The starting design is a 64-residue minibinder that lays two helices against its target, a putative pre-16S rRNA nuclease from Actinomycetota.

Starting design: SSPLERFDKLIEEERNRRFERIEREDYEEVKEEIKYASEEDREFLLKALKFLERNMERFKRLNQ

Target: MRSLGIDLGSKRVGVAMSDSSGTIASPLTVIVRGPNRAQDHKKIQQLIDEYEVDCVVVGMPISMSGKLGTAANSAQDEISEMRNTLTVPIYSYDERLTSKTANDSMIMANMKAQARRRIVDKIAAAVMLQGWLDHADRKKS

The binder's first helix runs from the target's R2 and Y51 to K122 and R117. Its second crosses the target helices bearing I107 and I123 and reaches the loop at I24. All structures and effects on binding here are computational judgments, not measurements. Changes are made to the working design, the best binder so far.

## Design 1

What follows from E to N at position 12 and R to V at position 58?

Prediction: The effect is strongly negative. E12 pairs with target R2, and R58 hydrogen-bonds to the backbone of target T23. Neither replacement is charged, but the variant cannot be placed reliably, leaving the cause unclear.

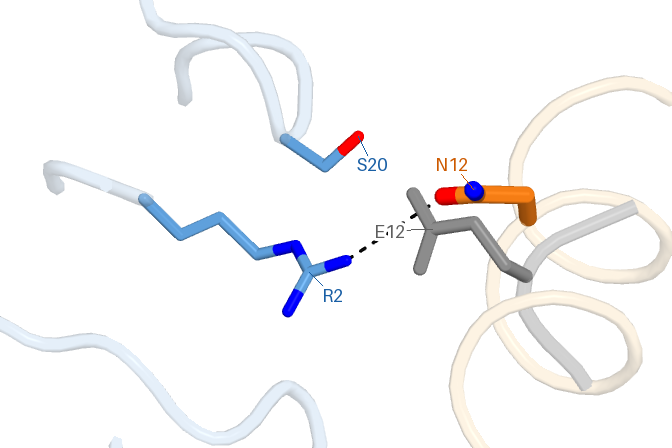
E to N at position 12 near target R2 and S20, with the old side chain gray, the new orange and target residues blue. Only one of the repeated predictions is pictured each time, with dashes for its possible hydrogen bonds; the description keeps to bonds found in a majority of the models.

## Design 2

How do R to Y at position 15 and F to W at position 19 fare?

Prediction: They are predicted to be very harmful. R15 pairs with target E52, while F19 rests against target M17, L28 and Y51. The new rings might fit poorly there, though no dependable arrangement emerges to check.

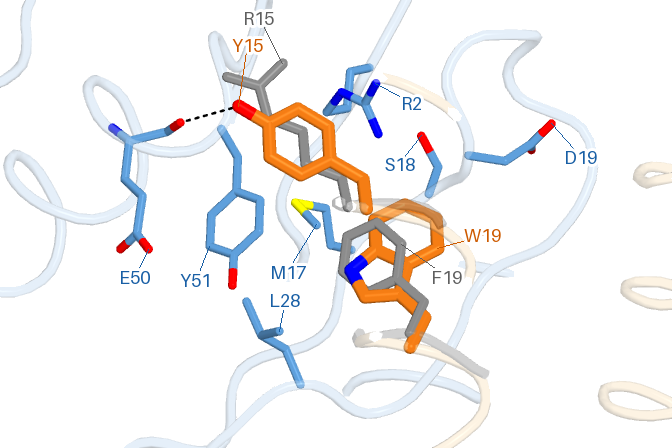
R to Y at position 15 and F to W at position 19, near target M17, L28 and Y51.

## Design 3

What about D to N at position 41 with R to L at position 58?

Prediction: The pair is neutral and is not kept. N41 trades polar bonds with target Q114 and R117 for contact with M111. L58 loses arginine's hydrogen bond but still touches target I24.

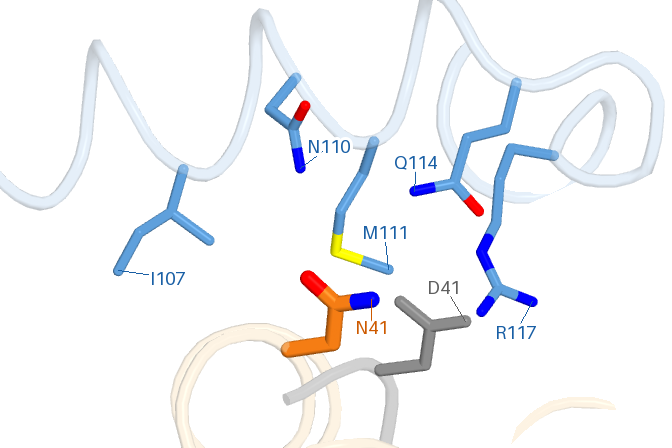
D to N at position 41, near target M111, Q114 and R117.

## Design 4

What comes of E to A at position 12, N to R at position 55 and F to Y at position 59?

Prediction: This is a far poorer predicted binder. A12 loses the bonds to target R2 and S20, and Y59 leaves target I24 and S26 for D19. R55 retains asparagine's contacts.

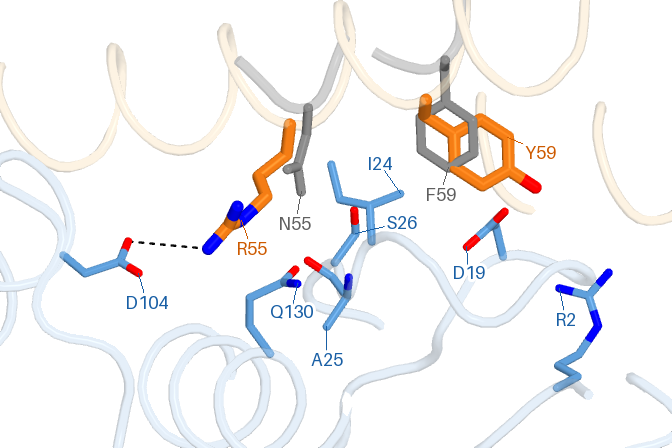
N to R at position 55 and F to Y at position 59, near target D19, I24 and A25.

## Design 5

How does the complex respond to E to R at position 12 and L to I at position 62?

Prediction: The changes are expected to destabilize it. R12 holds no lasting contact, perhaps repelled by glutamate's former partner, target R2. I62 keeps target I24 but loses D19.

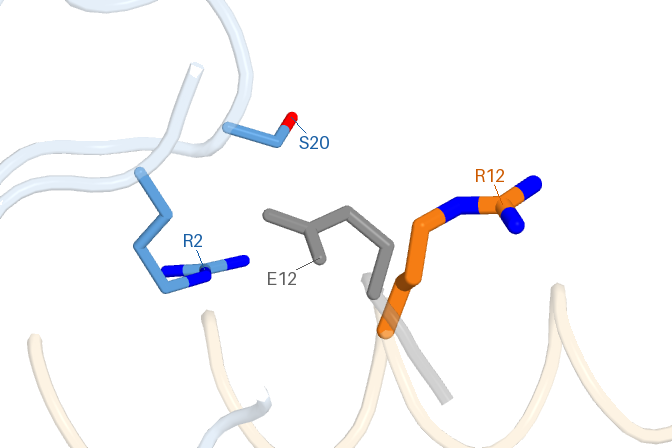
E to R at position 12, beside target R2 and S20.

## Design 6

What do R to W at position 15 and F to W at position 44 do?

Prediction: Their effect is negative. W15 touches target R2 and Y51 but forfeits the salt bridge to E52. W44 adds target Q114 and V120 to N110, apparently without compensating.

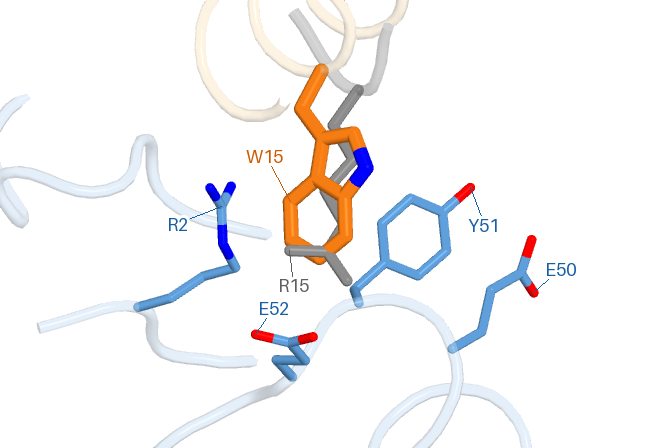
R to W at position 15, near target R2, Y51 and E52.

## Design 7

What happens with R to E at position 15, E to K at position 29 and E to D at position 33?

Prediction: The combination is deleterious. E15 pairs with target R2, but E12 stops doing so. K29 leaves target I119, and the shorter D33 loses the salt bridge to target R117.

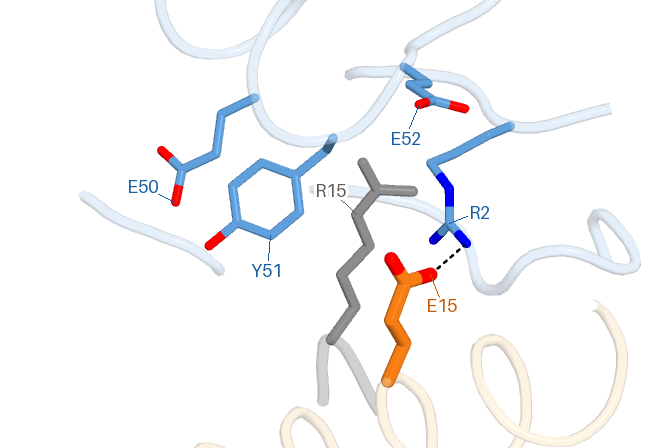
R to E at position 15, near target R2 and E52.

## Design 8

How do E to A at position 12 and N to K at position 55 compare?

Prediction: They make a much poorer predicted binder. Alanine cannot pair with target R2, and lysine replaces an amide bonded to the backbone of target A25. The new contacts are too uncertain to interpret.

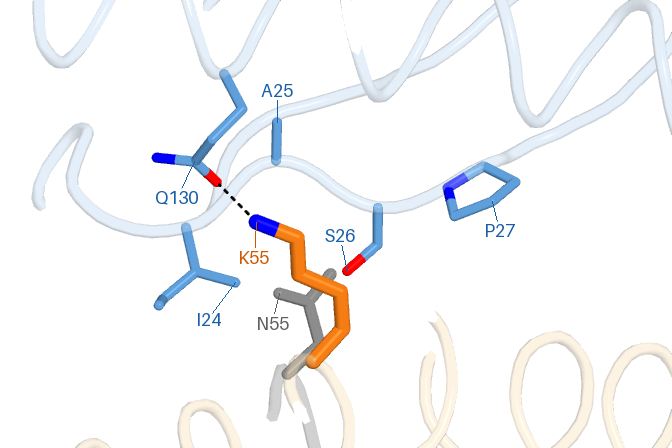
N to K at position 55, near target I24, A25 and Q130.

## Design 9

What results from F to L at position 19 and A to W at position 37?

Prediction: The effect is severely negative, with no trustworthy placement to explain it. Leucine removes the ring lying against target M17, L28 and Y51. Tryptophan enlarges a loop residue that only grazes target R117.

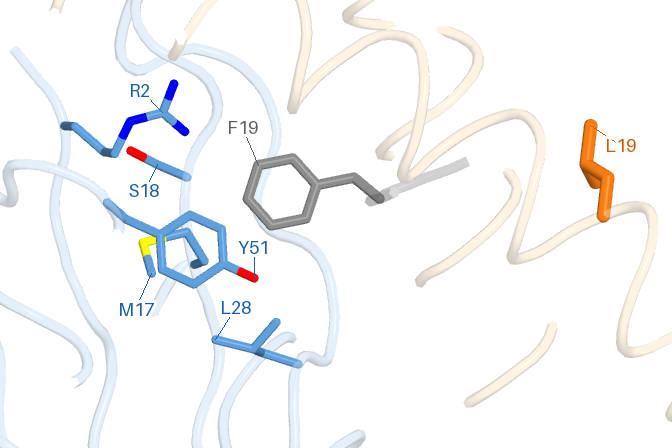
F to L at position 19, overlaid on the working design's pose near target M17, L28 and Y51.

## Design 10

And E to Y at position 12 with R to N at position 15?

Prediction: These are expected to destabilize the complex greatly. The salt bridges to target R2 and E52 both vanish, suggesting that charge pairing matters here. Y12 still touches target S20, while N15 scarcely reaches the target.

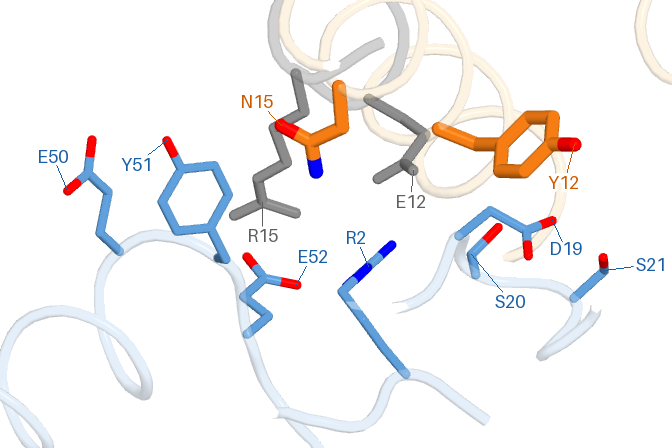
E to Y at position 12 and R to N at position 15, near target R2, S20 and E52.

## Design 11

What is the effect of K to S at position 47 and A to I at position 48?

Prediction: It is positive, and this becomes the working design. Where A48 touches only target I123, I48 spans I107 and I123, plausibly filling hydrophobic space. S47 still contacts target N103 and I107. Neither change is tested alone.

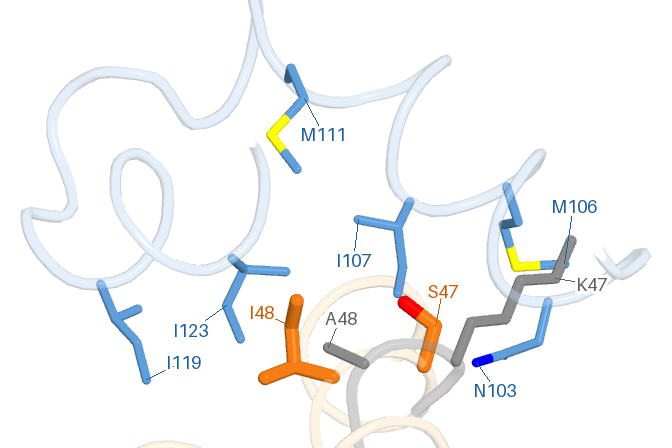
K to S at position 47 and A to I at position 48, near target N103, I107 and I123.

## Design 12

Where do D to M at position 26, K to L at position 50 and F to N at position 59 lead?

Prediction: They are harmless but not adopted. M26 exchanges a salt bridge with target K122 for broader packing that includes P27 and I123, possibly an even trade. L50 and N59 preserve contact with target N103 and I24, respectively.

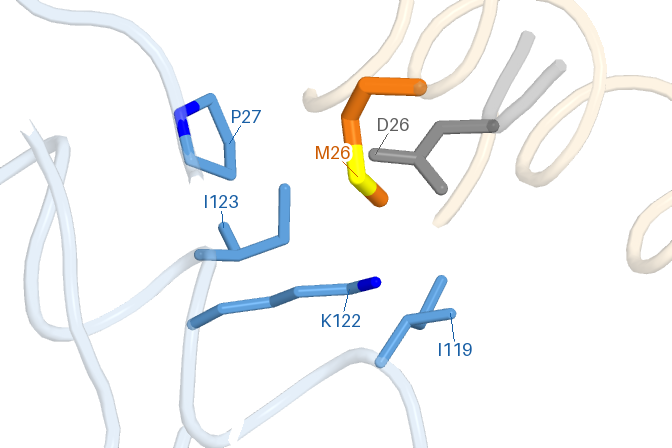
D to M at position 26, near target P27, K122 and I123.

## Design 13

What about R to P at position 18 and L to E at position 62?

Prediction: The pair is highly deleterious. Proline removes bonds to target E50 and Y51 and may distort the first helix, while glutamate brings like charge toward target D19. Without a reliable structure, both explanations remain tentative.

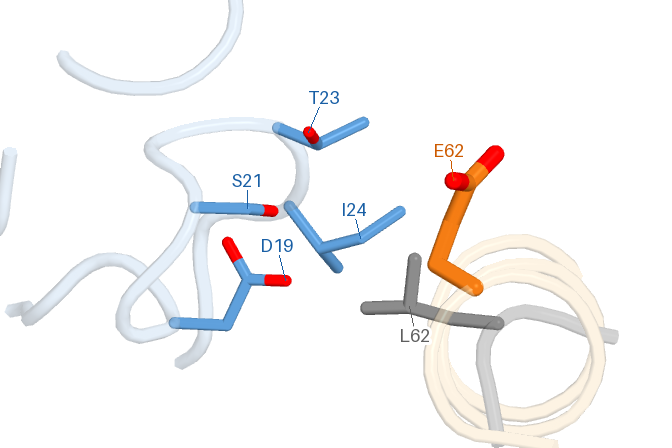
L to E at position 62, near target D19 and I24.

## Design 14

How do R to Q at position 18, E to Q at position 23 and S to K at position 47 fare?

Prediction: Together they are beneficial, and all carry forward. Q18 loses the salt bridge to target E50 but still hydrogen-bonds to Y51. Q23 adds packing to its bond with target S26, and the restored K47 gains target M106. Their separate contributions are unknown.

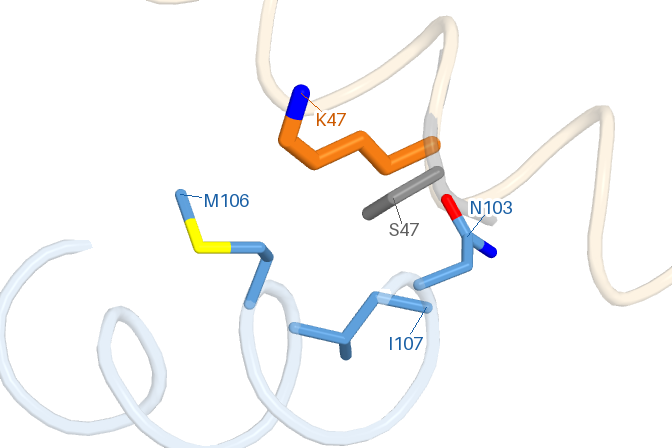
S to K at position 47, near target N103, M106 and I107.

## Design 15

What follows from E to Y at position 12 and F to E at position 44?

Prediction: This is a poorer predicted binder. F44 lies against target I107, N110, Q114 and V120, a partly hydrophobic patch that the charged E44 largely abandons. Y12 swaps the salt bridge with target R2 for a hydrogen bond to S20.

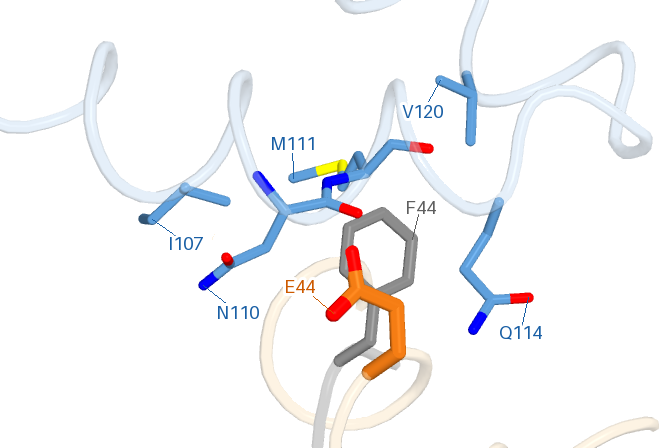
F to E at position 44, near target I107, Q114 and V120.

## Design 16

What do E to Q at position 12, F to K at position 59 and L to Y at position 62 bring?

Prediction: They are expected to be harmful. Q12 loses the pairing with target R2, and K59 shifts from target D19 to I24. Of leucine's target partners D19, T23 and I24, Y62 keeps only T23.

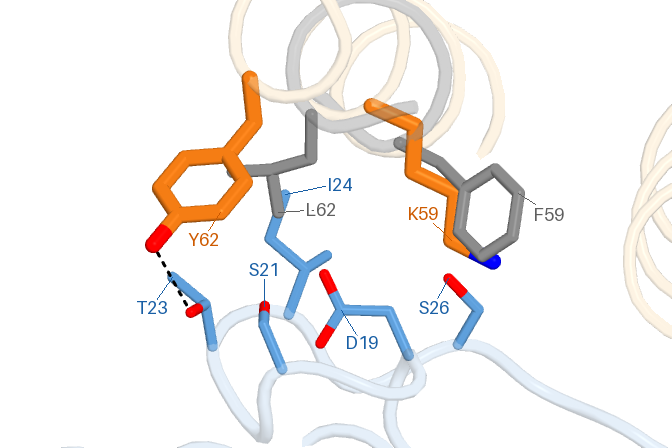
F to K at position 59 and L to Y at position 62, near target D19, T23 and I24.

## Design 17

What happens with E to A at position 33 and F to A at position 44?

Prediction: The effect is negative. A33 touches target R117 but cannot form glutamate's salt bridge. A44 appears too short to reach the patch around target I107 and V120 that phenylalanine covers.

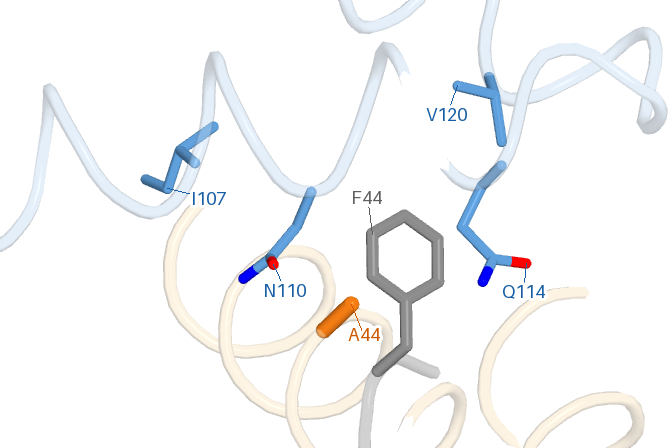
F to A at position 44, near target I107, N110 and V120.

## Design 18

How does the complex respond to D to Q at position 26 and F to W at position 51?

Prediction: The pair is predicted to stabilize it and is kept. Q26 replaces the salt bridge to target K122 with a hydrogen bond and also bonds to the backbone of L28. W51 keeps target I107 and V127, trading P27, D104 and I123 for A126 and Q130. Greater reach at either position may help.

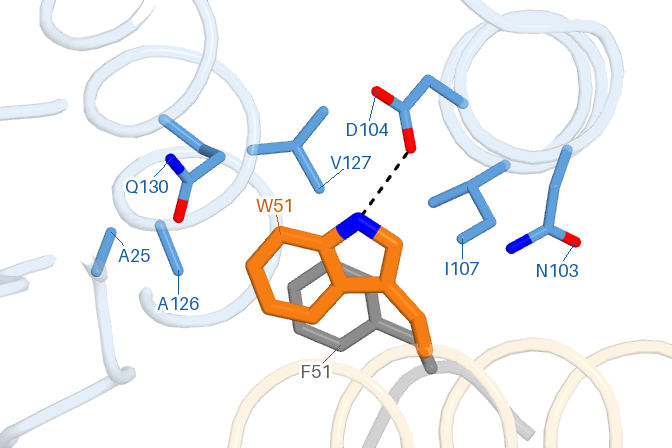
F to W at position 51, near target I107, A126, V127 and Q130.

## Design 19

What comes of R to N at position 15 and N to Q at position 55?

Prediction: The effect is neutral, so the working design stands. Q55 reproduces asparagine's hydrogen bonds to target A25 and Q130. N15 loses the salt bridge to target E52, which suggests that bond is dispensable here.

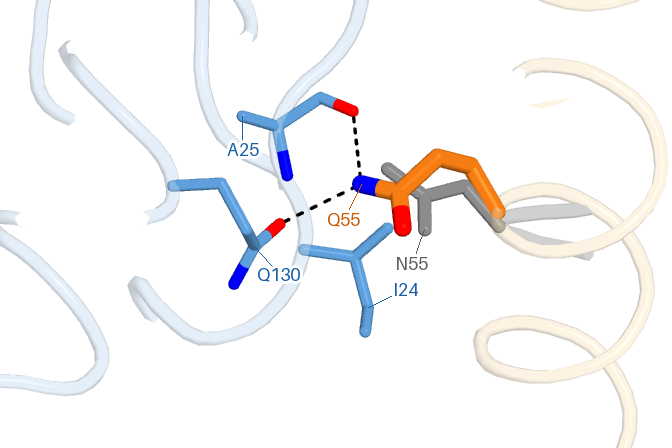
N to Q at position 55, near target I24, A25 and Q130.

## What the predictions favor

Design 18 is the best overall, a far better predicted binder than the start. It differs by Q18, Q23, Q26, I48 and W51.

Final design: SSPLERFDKLIEEERNRQFERIQREQYEEVKEEIKYASEEDREFLLKILKWLERNMERFKRLNQ

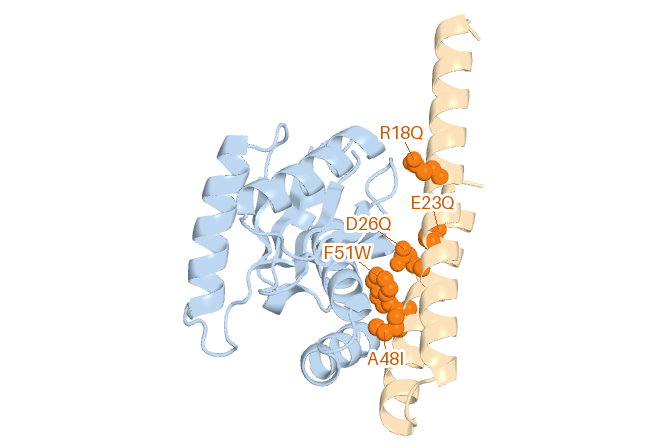
The final complex, with the target pale blue, the binder pale orange and side chains that differ from the start as orange spheres.

Because changes always come in groups, preferences at single positions are inferences. On the binder's second helix, the predictions favor large hydrophobic side chains: F44, I48 and W51 surround target I107 and extend to M111, I123 and V127. An amide at position 55 suits the backbone of target A25, while F59 and L62 cover the neighboring target loop.

On the first helix, they favor F19 against the target's strands, Q26 within reach of target L28 and K122, and acidic E29 and E33 facing target K122 and R117. Binder E12 also seems worth keeping, since every design replacing it fares worse, although its salt bridge is absent from the final complex.

The predictions disfavor designs with a small or acidic residue at binder position 44, a basic one at 55, a replacement for F19, or proline at 18 together with glutamate at 62.